A tyrosine, with its broad aromatic ring and hydrogen-bonding tip, sits in a strand of our target, a DUF2116 family Zn-ribbon domain-containing protein from Flavobacteriia. The binder is a nanobody (VHH) of 126 residues, and both chains are numbered sequentially rather than by an antibody scheme. Every structure and binding outcome here is computed, not measured.

The target sequence, which may be one domain of the protein: MSSICKNCGTVIRGRVDKKYCDDSCRSSYHNNKYGDVTRTMRSTHRLLRRNWKILSHYYNNGATEVSYGLLHSEGFIPEYVTGVIVNESTVKYRCYEYTFEIDNEGCIHIDAGYEGY

The starting nanobody: QVQLQESGGGLVMTGGSLRLSCAVSGRTDSVKIVAWFRQAPGKEREFVSGMLWASGVTYSADSVKDRFTISRDKTKNTVYLQMNSLKPEDTAVYYCAATDWLFSRGYGKPELYDYWGQGTQVTVSS

Co-folded model of the target and the binder:
Amino acid sequence: MSSICKNCGTVIRGRVDKKYCDDSCRSSYHNNKYGDVTRTMRSTHRLLRRNWKILSHYYNNGATEVSYGLLHSEGFIPEYVTGVIVNESTVKYRCYEYTFEIDNEGCIHIDAGYEGY
Amino acid sequence: QVQLQESGGGLVMTGGSLRLSCAVSGRTDSVKIVAWFRQAPGKEREFVSGMLWASGVTYSADSVKDRFTISRDKTKNTVYLQMNSLKPEDTAVYYCAATDWLFSRGYGKPELYDYWGQGTQVTVSS
Repeated sequence: MSSICKNCGTVIRGRVDKKYCDDSCRSSYHNNKYGDVTRTMRSTHRLLRRNWKILSHYYNNGATEVSYGLLHSEGFIPEYVTGVIVNESTVKYRCYEYTFEIDNEGCIHIDAGYEGY
Repeated sequence: QVQLQESGGGLVMTGGSLRLSCAVSGRTDSVKIVAWFRQAPGKEREFVSGMLWASGVTYSADSVKDRFTISRDKTKNTVYLQMNSLKPEDTAVYYCAATDWLFSRGYGKPELYDYWGQGTQVTVSS
């Protein structure tokens, strides 16, 4: 008789009372059980930090109007923001101290906000 | 290729509350914004509240921002609009809308949204 690894689903050779292939599979199973939230939080923070670095680089070098295509090629993912600023007809996106707008021609307009910083 | 289905509308007294639901199905990984619009009789559709799908960041029209809250359940691909302290002027058909692109200008323009639900009626009586 053989058993099936709870983590990877592979048939386990050896003792029929084993639940995992090895300690690596056991750790992965338990990490996966609670790790989904932690991975999501880490992924979100990484994307926010990357977006911040990109905005900071262009803004501080005086390039405050940049094509979306160029920013995207550097890993900019504009959905990941810390807030939005809504005016009558305009939404500005906030990534920490920077704000940006996306125009209808595919350009990103970068500015820096001073409120709360 | 994205389908939206609203529910939760109905009749409620002034000062009451309702929670609207919008089930999002189809190519849900392409959705960038989900928003609520409303249309009162004889008026144009107006923006109520919106959400960036990936980050969960929300924004609302000034007229409702202290009374209405947009939220989501990613496990069910469902967006909610919690409406509190309802007034007769909130009476309208409420629509769920979505788009697969981001924009800054014209967020209250219905024509910028690609996908629409059929609407659900909310009636607030005195």

Does S104V, in the binder's CDR3 loop, do anything to predicted binding?

Result: Yes, it weakens it. Valine replaces a small hydroxyl-bearing side chain with a branched, greasy one. Neither the starting design nor this candidate settles into a reliable position on the target, so contacts cannot explain the loss.

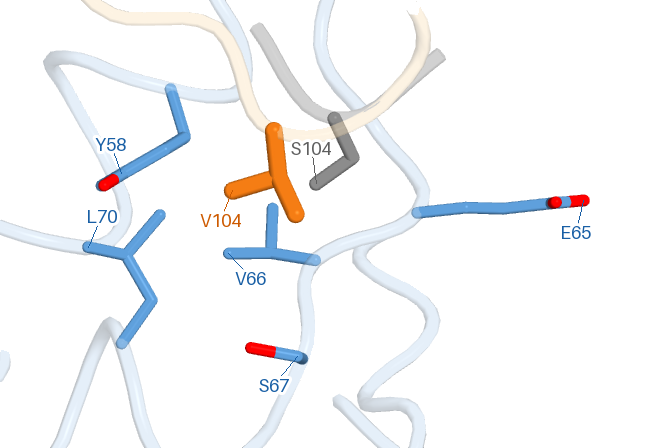
S104V, with the old binder laid onto the new pose near target Y58, E65, V66 and L70; in close-ups the old side chain is gray, the new one orange and target residues blue. Here and below, any dashes link polar atoms that lie close in one sampled model; the text follows the consensus of the predictions, so the two can differ.

Can you tell whether S104Q with Y107N, both in CDR3, compromises binding?

Result: Yes, predicted binding is compromised. Glutamine lengthens the polar side chain at 104, and asparagine removes the ring at 107. The placement remains uncertain, and neither substitution can be blamed individually.

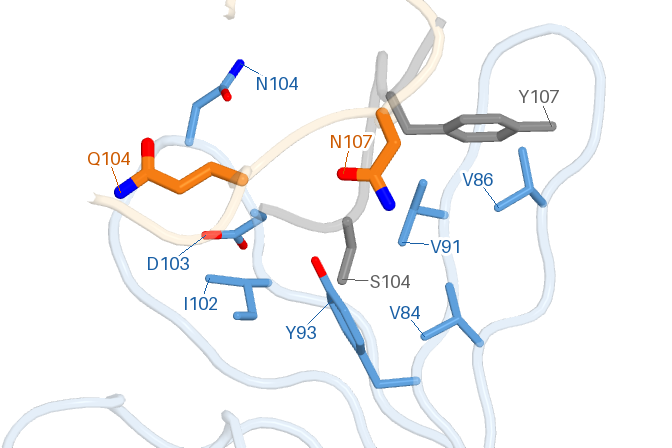
S104Q and Y107N, with the old binder laid onto the new pose near target V84, V86, V91 and Y93.

Does L102W, also in CDR3, leave the binder's affinity intact?

Result: No, predicted affinity drops. Tryptophan offers more hydrophobic surface than leucine, but as a rigid double ring. Bulk may be a handicap here, though there is no dependable model of the complex to confirm it.

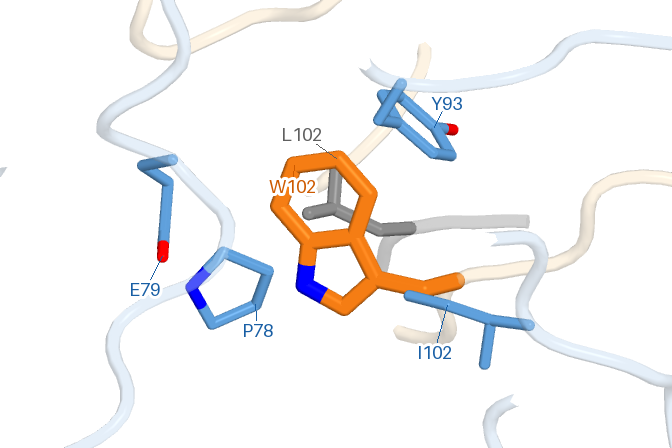
L102W with target P78, E79, Y93 and I102.

Would you call S104T a gain or a loss for binding?

Result: Seemingly a loss, by the prediction. Threonine keeps serine's hydroxyl and adds only a methyl group. The binder still has no clear placement, but with valine also faring worse, this CDR3 position may dislike branching close to the backbone.

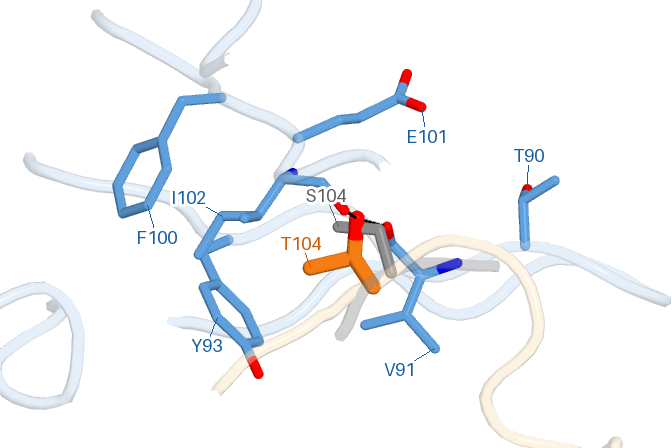
S104T with target T90, V91, Y93, E101 and I102.

Suppose L52D in CDR2, paired with F103L in CDR3, is claimed to bind better than the best design so far. Do you agree?

Result: Disagree; it is predicted to bind worse. One substitution puts a negative charge in place of a hydrophobic side chain, and the other trades a ring for a smaller aliphatic group. With no trustworthy contacts, the cause stays open.

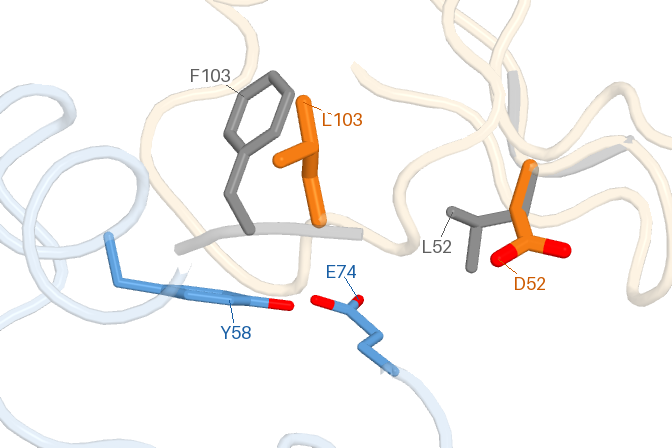
L52D and F103L, with the old binder laid onto the new pose near target Y58 and E74.

Does Y107R favour binding or disfavour it?

Result: The prediction disfavours it. A long, positively charged side chain replaces the flat CDR3 ring, and the nanobody still finds no convincing seat on the target.

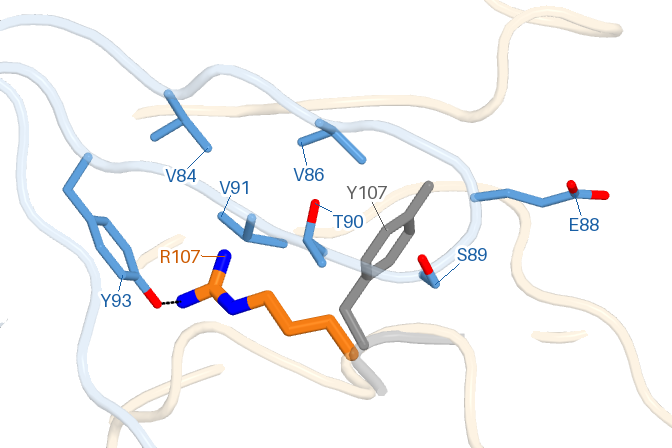
Y107R with target V86, E88, S89, T90 and V91.

Does the opposite charge, Y107E, do anything to binding?

Result: Yes, it weakens predicted binding, again without a reliable placement. Since both charges fare worse at binder position 107, losing the aromatic ring is a likelier cause than the sign of the charge.

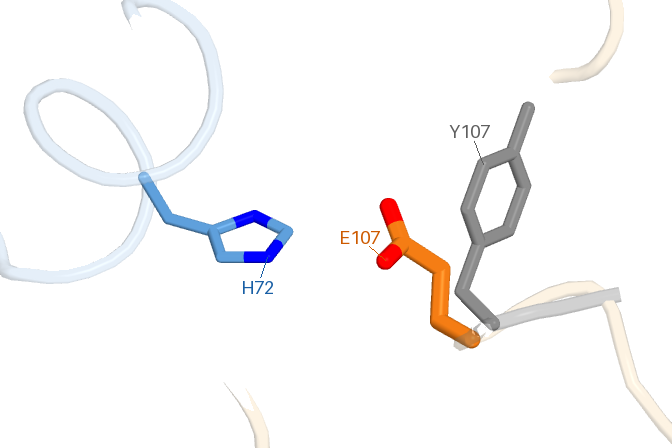
Y107E, with the old binder laid onto the new pose near target H72.

Does S55A, in CDR2, compromise binding?

Result: No, predicted binding is about the same. Alanine removes the hydroxyl and stays small. Both versions dock uncertainly, so this says little about the hydroxyl's worth in a settled interface. The starting design remains the best design so far.

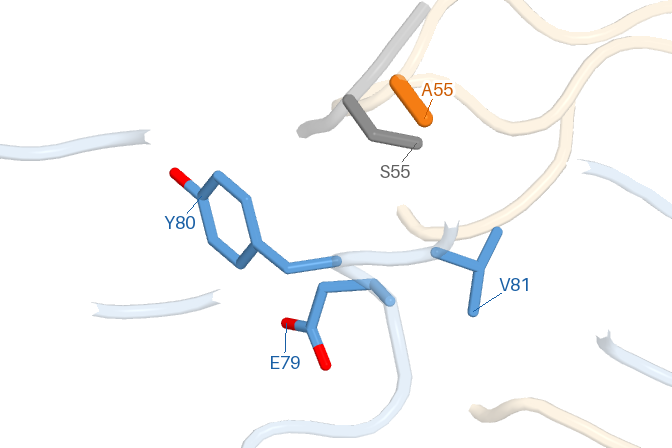
S55A with target E79, Y80 and V81.

Does L102M leave the binder's affinity where it was?

Result: No, predicted affinity increases. Where the leucine design had no dependable placement, methionine now rests against target P78, E79, Y93 and I102. Its unbranched, flexible chain plausibly fits this largely hydrophobic patch better than forked leucine or bulky tryptophan. L102M is carried forward.

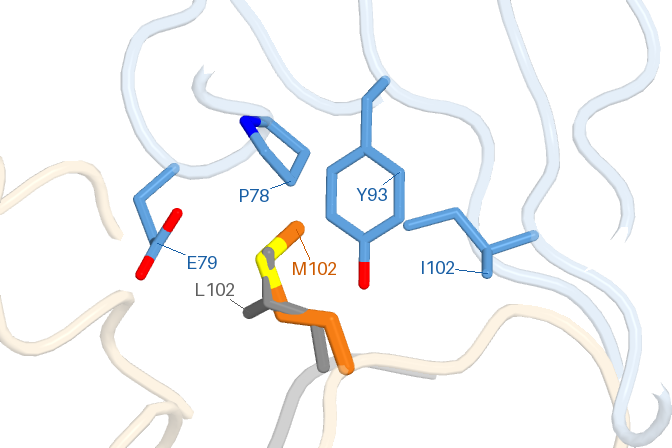
L102M with target P78, E79, Y93 and I102.

Is F103N together with R105K, both in CDR3, a gain or a loss?

Result: Seemingly a gain in predicted binding. The backbone of binder F103 had a hydrogen bond to target Y93; the asparagine instead bonds to target N104, a fitting partner for a polar amide. Binder R105 only grazed target S89, T90, I102 and N104, whereas lysine lies against T90.

The backbone of binder M102 now takes up the bond to target Y93. Binder V57 gains contact with target G83, and binder S104 meets target V91 as binder Y59 leaves it. The loop seems to reseat itself, though neither substitution can take the credit alone. Both are carried forward.

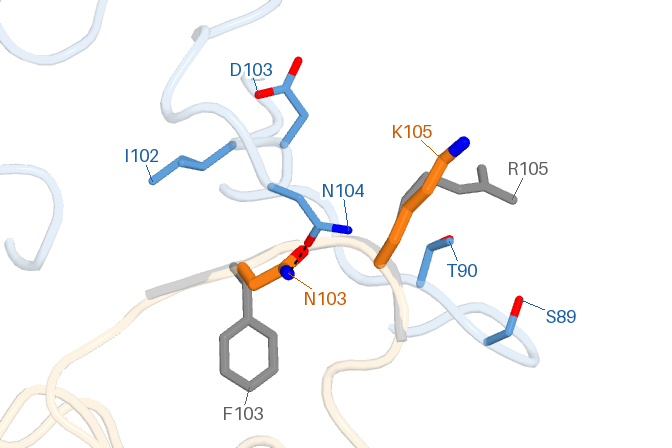
F103N and R105K with target S89, T90, I102, D103 and N104.

Agree or disagree: S55F in CDR2 with L112G in CDR3 binds better than the best design so far?

Result: Disagree; it is predicted to bind far worse. Binder S55 donated a hydrogen bond to the backbone of target E79 and touched Y80. Phenylalanine has no hydroxyl for that bond and instead leans on target E79, V81, V84 and Y93. Binder L52 loses target E79, and binder A54 loses both its packing and its backbone bond with target Y80, although binder K105 gains contact with target D103.

The ring may push CDR2 out of place. Position 112 has no lasting target contact before or after, but glycine there could loosen CDR3, so the blame cannot be assigned. Neither substitution is kept.

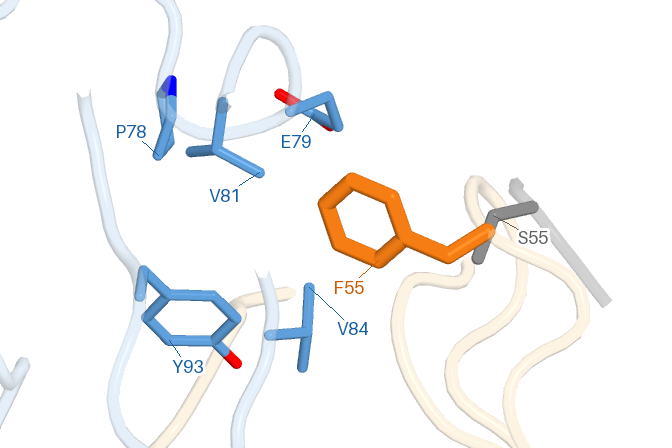
S55F, with the old binder laid onto the new pose near target E79, V81, V84 and Y93.

Does G108V, in CDR3, favour binding or disfavour it?

Result: The prediction strongly disfavours it. The glycine has no persistent contact with the target, yet with valine the binder loses its reliable placement. Glycine permits backbone angles that valine resists, so the loop may need it to turn.

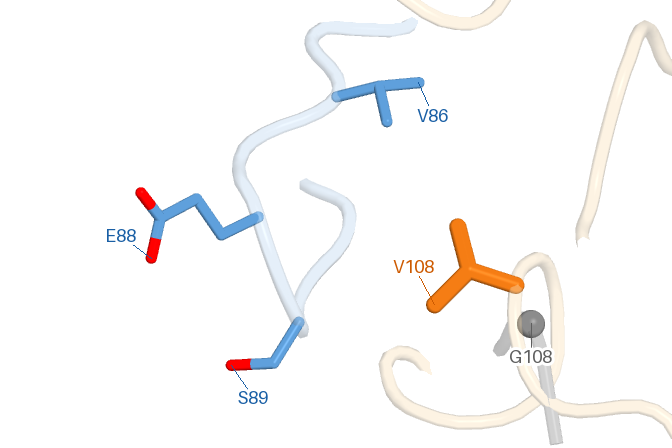
G108V with target V86, E88 and S89.

Does W101L, in CDR3, do anything to binding at all?

Result: Yes, it strengthens predicted binding. The tryptophan only brushed target N104, and leucine makes no steady contact. Binder A54 even loses its backbone hydrogen bond to target Y80, so the contacts do not explain the gain. Perhaps a smaller side chain lets the loop settle more easily. W101L is carried forward.

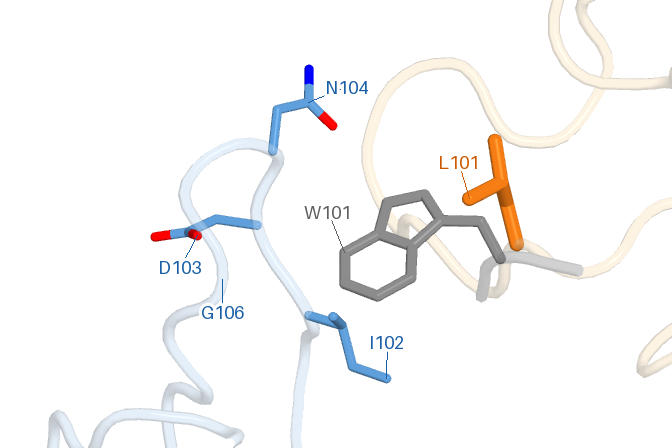
W101L with target I102, D103, N104 and G106.

Can you tell whether S55F combined with Y107I compromises binding?

Result: Yes, predicted binding is severely compromised. Before the change, binder S55 bonds to the backbone of target E79 and touches Y80, while binder Y107 spreads across target V86, S89, T90 and V91. Afterwards the complex has no credible arrangement. Isoleucine is hydrophobic but lacks tyrosine's flat face and reach. Both candidates containing S55F fare far worse, which casts suspicion on it, but neither tests it alone.

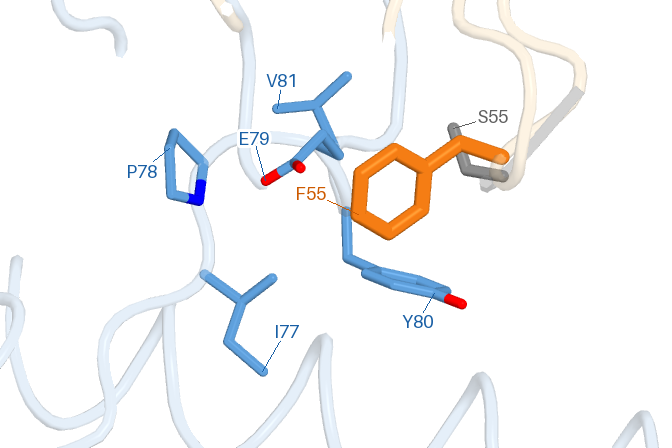
S55F, with the variant laid onto the earlier design's pose near target P78, E79, Y80 and V81.

Does A54R, in CDR2, leave the binder's affinity intact?

Result: No, predicted affinity drops. Alanine simply rests against target Y80. Arginine keeps that contact, adds target E79 and restores the backbone hydrogen bond to Y80, while binder Y107 gains a bond to the backbone of target N87. These added contacts do not account for a loss; confining a long, charged side chain may cost more than it returns. Alanine stays.

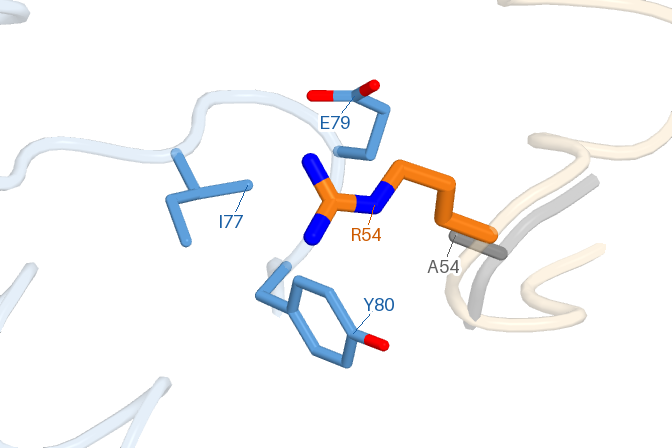
A54R with target I77, E79 and Y80.

The best design overall carries W101L, L102M, F103N and R105K. It is predicted to bind far better than the start, with moderate confidence in the modelled interface.

Its sequence: QVQLQESGGGLVMTGGSLRLSCAVSGRTDSVKIVAWFRQAPGKEREFVSGMLWASGVTYSADSVKDRFTISRDKTKNTVYLQMNSLKPEDTAVYYCAATDLMNSKGYGKPELYDYWGQGTQVTVSS

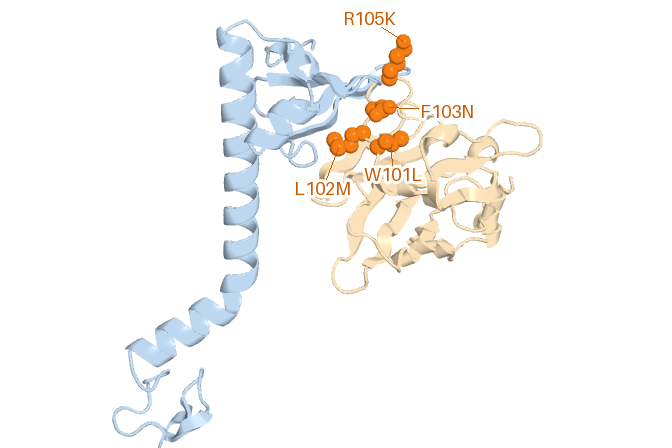
The whole final complex, with the target pale blue, the binder pale orange and side chains that differ from the start as orange spheres.

What, then, does this target want? The predictions favour a CDR3 fitted closely against its strands. Flexible, hydrophobic methionine at binder 102 fills the patch around target P78, Y93 and I102, and asparagine at 103 offers a polar partner to target N104. Small serine at binder 104 hydrogen-bonds with the backbone of target V91 and I102, binder G106 pairs backbones with target S89, and aromatic Y107 covers target V86, S89, T90 and V91.

In CDR2, the predictions favour keeping A54 and S55 small beside target E79 and Y80, with the serine bonding to the E79 backbone. Binder L52, V57 and Y59 supply hydrophobic contact with target Y93, V81 and V84, respectively, and K32 of CDR1 lies against target E79.

They argue against tryptophan at binder 101 or 102, larger side chains at 104, charge at 107, valine in place of G108, arginine at 54 and, less certainly, phenylalanine at 55. On this surface, a comfortable loop shape appears to matter more than added contacts.